Designing a minibinder against a bacterial N-acetyltransferase

The target is an N-acetyltransferase from the Terrabacteria group: MKTLLTKRLILRNWSLNDAFDLFEYAKLPTVGPSAGWNPHQCIEESQVIIKRFIEQDDTWAIELKAEKKVIGSVGLHKRTDFSGRLVTELGYVLSTPYEGNGYMTEAVKAVIEHAFEELKVPLIKVYHFVGNAKSEAVIKRCGFQYDQQLIYKTVANGEKPSKSYHLSALEYIKLKGREL

The starting binder has 73 residues: MSEEEKEEEELRELEEAADPVMEAFKKLAEATGPPYDLRMMVRKDDDGRFAAQVELDSPEIGTFVVNMRYPPQ

The site centers on a target strand that includes I151, Y152 and K153 and pairs with the binder's first strand. Around it lie the target's F82, V155, the charged R79, E89 and E159, and a helix carrying R52. All structures and effects here are computed predictions, and real binding may differ. Each design is compared with the parent sequence, the best one so far.

The first design is T63→I, on the binder's third strand, where threonine makes no steady contact with the target. The substitution is predicted to be harmless, but no improvement. Isoleucine makes no steady contact either, and T63 stays.

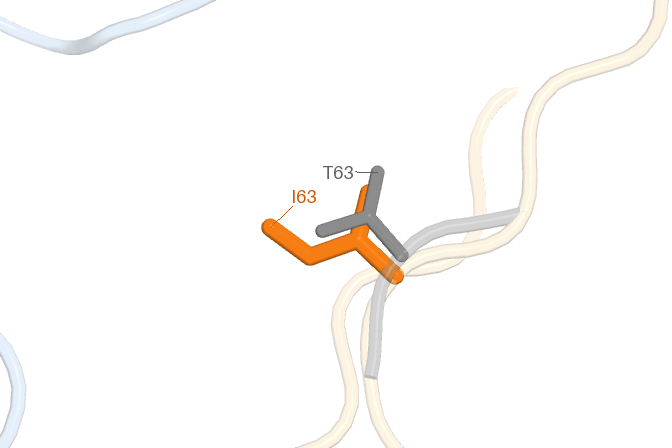
T63→I has no target residue close enough to draw; in these close-ups, old side chains are gray, new ones orange and target residues blue. Dashes in these pictures mark polar contacts in a single prediction; some don't hold up in repeat predictions, and the text doesn't count them.

R39→Y replaces a first-strand arginine that forms a salt bridge with the target's E89 and packs on Y152, while sitting near the like charge of R79. This is predicted to be harmful. The model cannot place the binder with confidence, so there are no new contacts to read. Losing the salt bridge is a plausible cause.

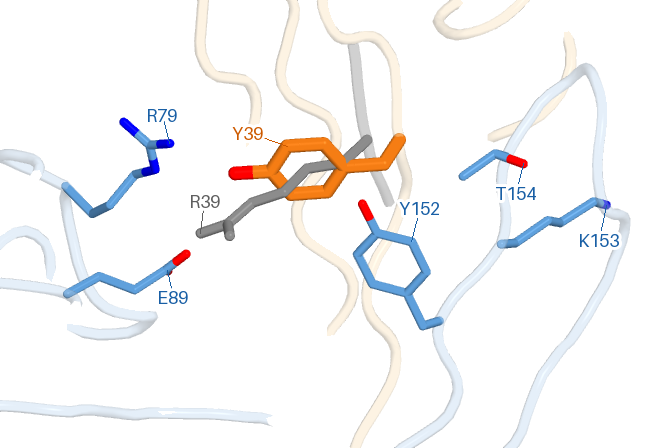
R39→Y with the target's R79, E89 and Y152.

The next design combines R39→Y with A51→L, at a second-strand alanine resting on the target's F82. The pair is predicted to be very harmful, again without a reliable pose. Since it does worse than R39→Y alone, leucine may be too bulky beside F82. The parent sequence is unchanged.

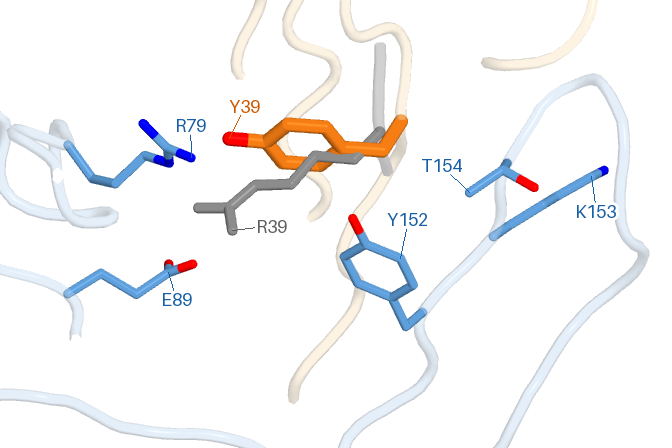
R39→Y in the double substitution, with the target's R79, E89 and Y152.

On the binder's helix, M22→F replaces a methionine lying against the target's T154. The prediction is that this is very helpful. Phenylalanine reaches K153 and V155 as well as T154, and the binder's R39 gains a hydrogen bond to Y152, though its M41 loses contact with L150. The broad, rigid ring probably covers this stretch better than a flexible chain. F22 enters the parent sequence.

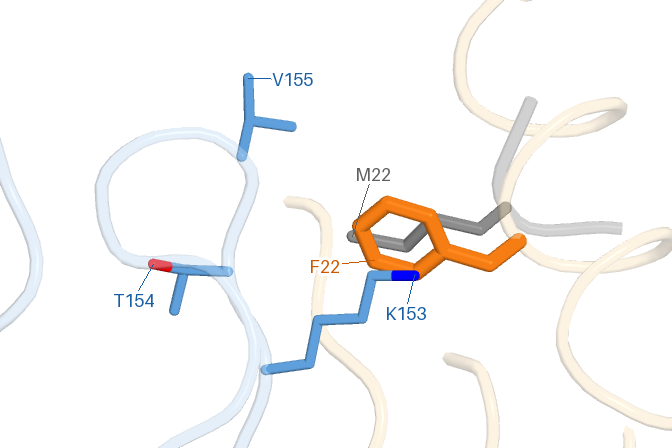
M22→F with the target's K153, T154 and V155.

K26→M and M40→E come together. The helix lysine packs on the target's V155, while the strand methionine packs on K153 and shares a backbone hydrogen bond with it. The combination is predicted to be very harmful and is dropped. M26 still touches V155 and E40 keeps the backbone bond, but the packing on K153 disappears and no salt bridge replaces it. That loss may matter, although neither substitution is tested alone.

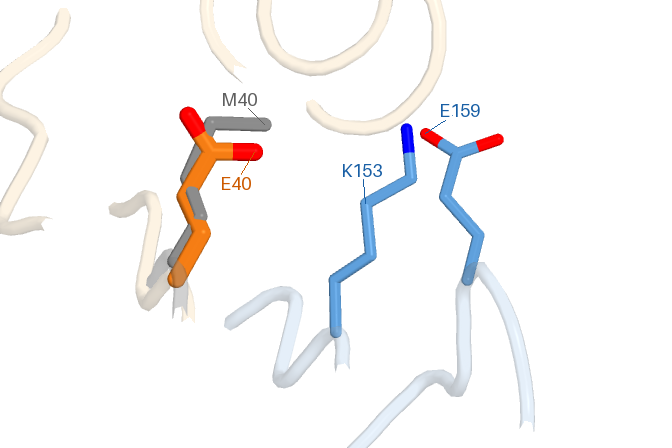
M40→E with the target's K153 and E159.

Another design pairs L11→F, at a helix leucine packed on the target's I151, with E55→L, at a second-strand glutamate that only grazes R79 and T80 in this parent. Harmful is the predicted verdict, so both are discarded. F11 still meets I151, and L55 packs on R79. Removing a negative charge beside that arginine could be costly, but the larger ring could also be responsible.

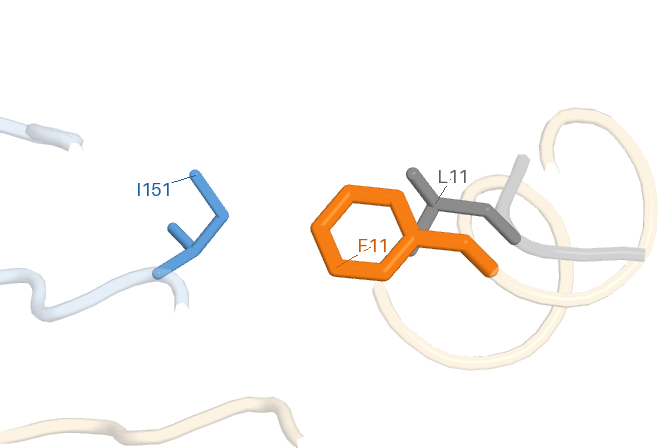
L11→F with the target's I151.

Y36→F changes a first-strand tyrosine that brushes the target's R52 and V155, and P59→L changes a loop proline with no steady contact. Together they are predicted to be helpful. F36 remains at the fringe of R52, while L59 now packs on the target's R52 and E55, probably using the nonpolar stems of those charged side chains. The credit cannot be divided, and both join the parent sequence.

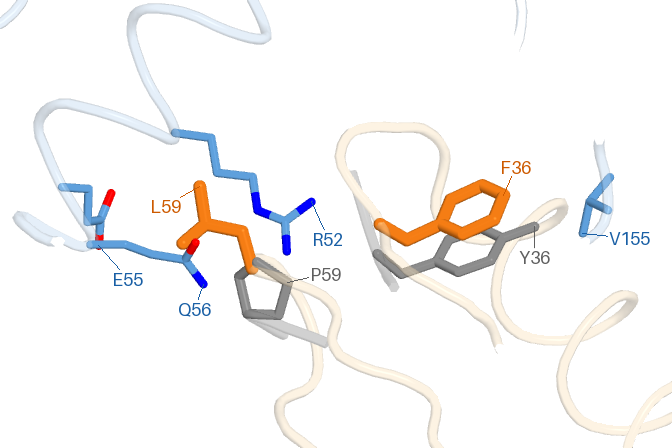
P59→L and Y36→F with the target's R52, E55, Q56 and V155.

Back on the helix, F22→Y alters the ring covering the target's K153, T154 and V155, and E23→Y replaces a glutamate at the edge of K153. This design is predicted to be harmful and is set aside. Y22 hydrogen bonds to the V155 backbone but packs only on K153, and Y23 remains peripheral. The new bond may not repay the lost packing, though Y23 could contribute too.

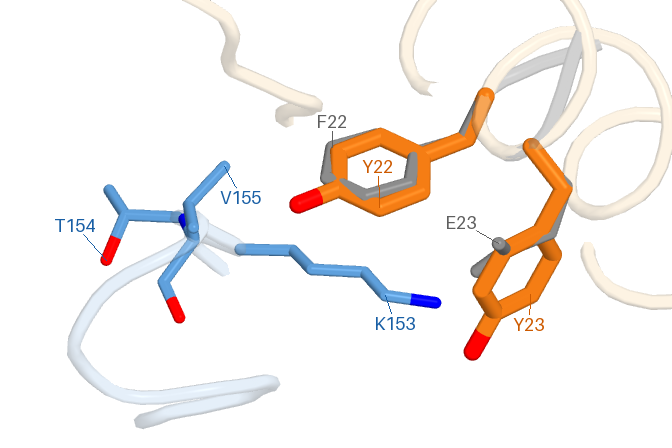
F22→Y and E23→Y with the target's K153, T154 and V155.

A51→S adds a hydroxyl to the binder's alanine against the target's F82. The model predicts a helpful effect, and S51 is carried forward. Serine keeps the F82 contact, and the binder's nearby Q53 gains a hydrogen bond to T80. Serine may be small enough to fit while helping to position Q53.

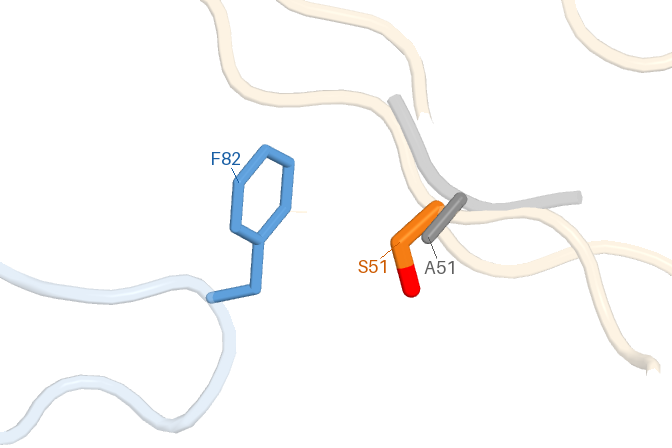
A51→S with the target's F82.

P35→K replaces a loop proline packed on the target's V48 and R52, and its partner R43→Q shortens a first-strand arginine lying across F82, Q148 and L150. The two are predicted to be harmful, and neither is kept. K35 touches E45 and V48 but leaves R52, Q43 misses Q148, and the binder's Q53 loses its new bond to T80. Either reduced reach or a more flexible loop could explain the result.

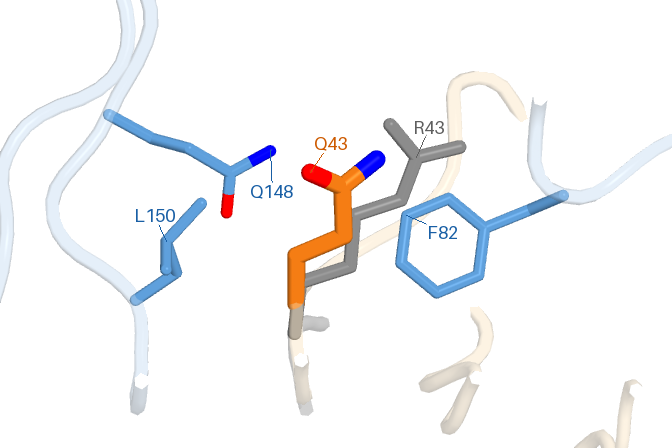
R43→Q with the target's F82, Q148 and L150.

K26→L changes only the helix lysine that packs on the target's V155. It is predicted to be harmless, with no gain, so the parent sequence stands. Leucine scarcely reaches V155, suggesting that this position does not depend on a positive charge or reward hydrophobicity by itself.

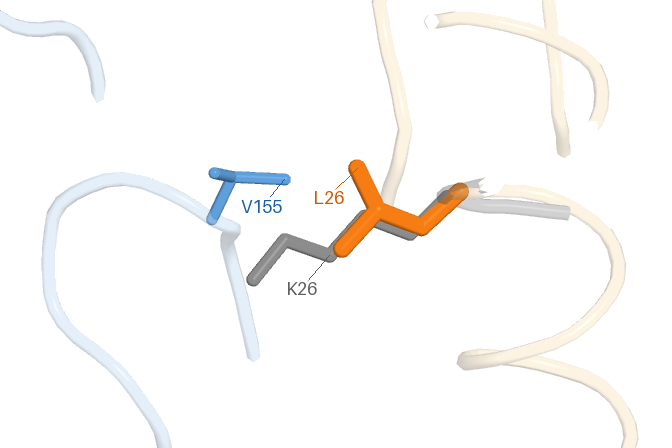
K26→L with the target's V155.

In the next design, R43→S cuts back the arginine spanning the target's F82, Q148 and L150, and N67→Q lengthens a third-strand asparagine that also touches F82. The predicted effect is very harmful, and both are rejected. Q67 adds a hydrogen bond to the target's D81 backbone, but S43 misses Q148 and the bond from the binder's Q53 to T80 is lost again. Both designs that shorten R43 fare worse, hinting that its length matters, although each carries another substitution.

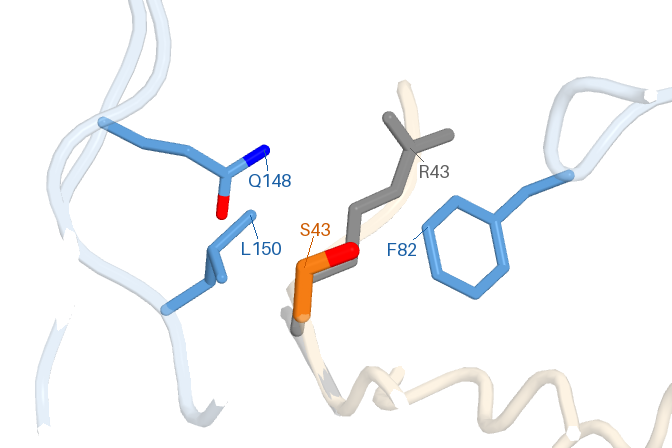
R43→S with the target's F82, Q148 and L150.

E15→K reverses a helix charge that sits near the target's negative E159, while K26→Q replaces the lysine on V155. This pair is predicted to be helpful, and the parent sequence takes both. K15 forms a salt bridge with E159, Q26 maintains the V155 contact, and the binder's V42 now packs on I151. Turning repulsion into attraction is the likeliest explanation, though it is not isolated from the change at 26.

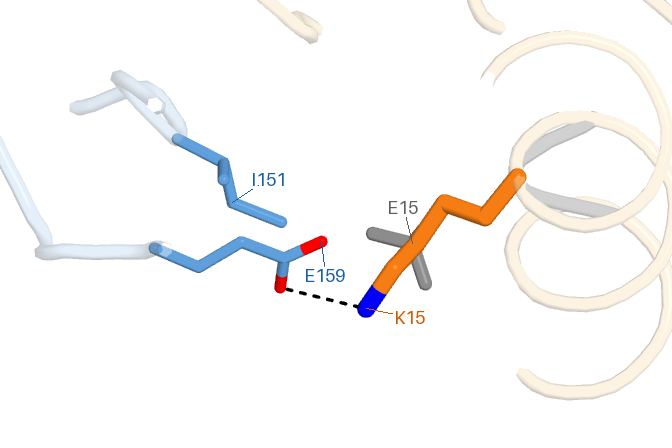
E15→K with the target's I151 and E159.

R39→Q neutralizes the arginine that engages the target's E89 and Y152, and S51→N enlarges the serine on F82. Together they are predicted to be very harmful and are not retained. Q39 keeps its hydrogen bond and packing with Y152, but the salt bridge is gone. N51 hardly meets F82, and the binder's M41 loses that ring too. This fits a need for positive charge at 39 and a small residue at 51, without showing which matters more.

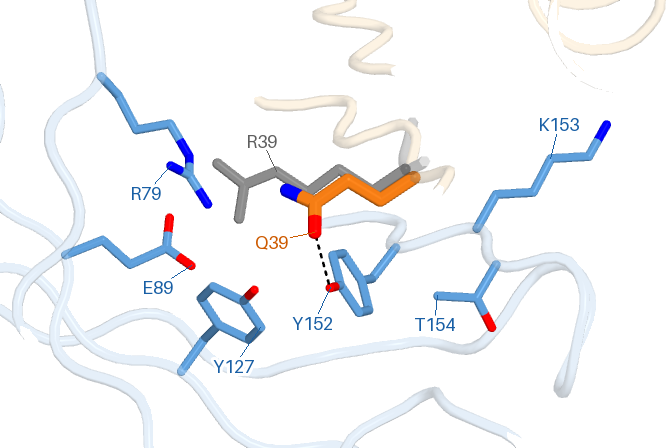
R39→Q with the target's R79, E89, Y127 and Y152.

F22→L removes the ring over the target's K153, T154 and V155, and F36→M replaces the ring skimming R52. The design is predicted to be very harmful. M36 packs on the target's R52 and Q56, but L22 holds only K153, and the binder's P35 leaves V48 and R52. Reduced coverage at 22 would agree with the earlier designs, though the shifted loop may share the blame.

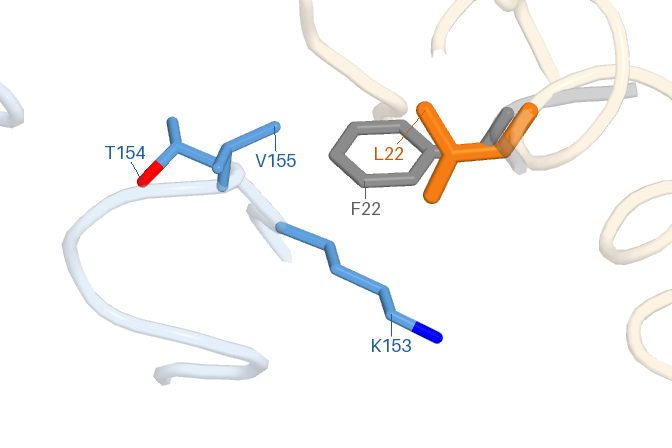
F22→L with the target's K153, T154 and V155.

The best design therefore carries E15→K, M22→F, K26→Q, Y36→F, A51→S and P59→L. It is predicted to be far better than the start, with a confidently modelled interface: MSEEEKEEEELRELKEAADPVFEAFQKLAEATGPPFDLRMMVRKDDDGRFSAQVELDSLEIGTFVVNMRYPPQ

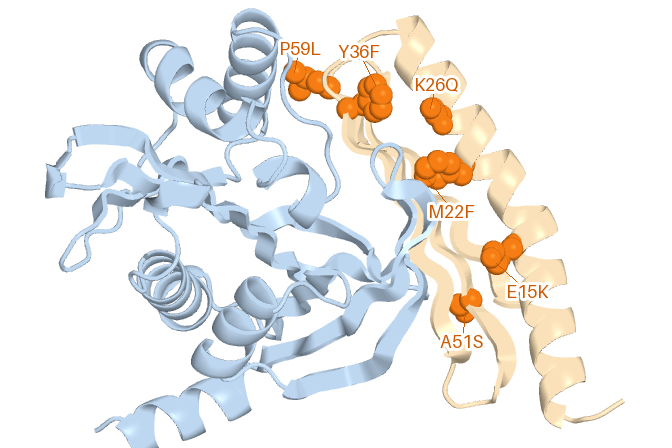
The final complex, with the target pale blue, the binder pale orange and side chains that differ from the start as orange spheres.

The predictions favor a binder that pairs its strand with the target's through M40 and V42, with M41 packed among the target's F82, Y127, L150 and Y152. The clearest side-chain preferences are phenylalanine at binder position 22, covering K153 through V155, arginine at 39, facing E89, and a small serine at 51, against F82.

With less certainty, since these changes came in pairs, the predictions favor lysine at binder position 15, methionine at 40, a long arginine at 43 and leucine at 59. The binder's acidic D37 and E55 face the target's R79, and its D57 faces R52. Positions 26 and 63 appear more tolerant. The changes to avoid are those that remove the charge at 39, enlarge 51 beyond serine, or give up packing at 22, 40 or 43, even when a new hydrogen bond appears in exchange.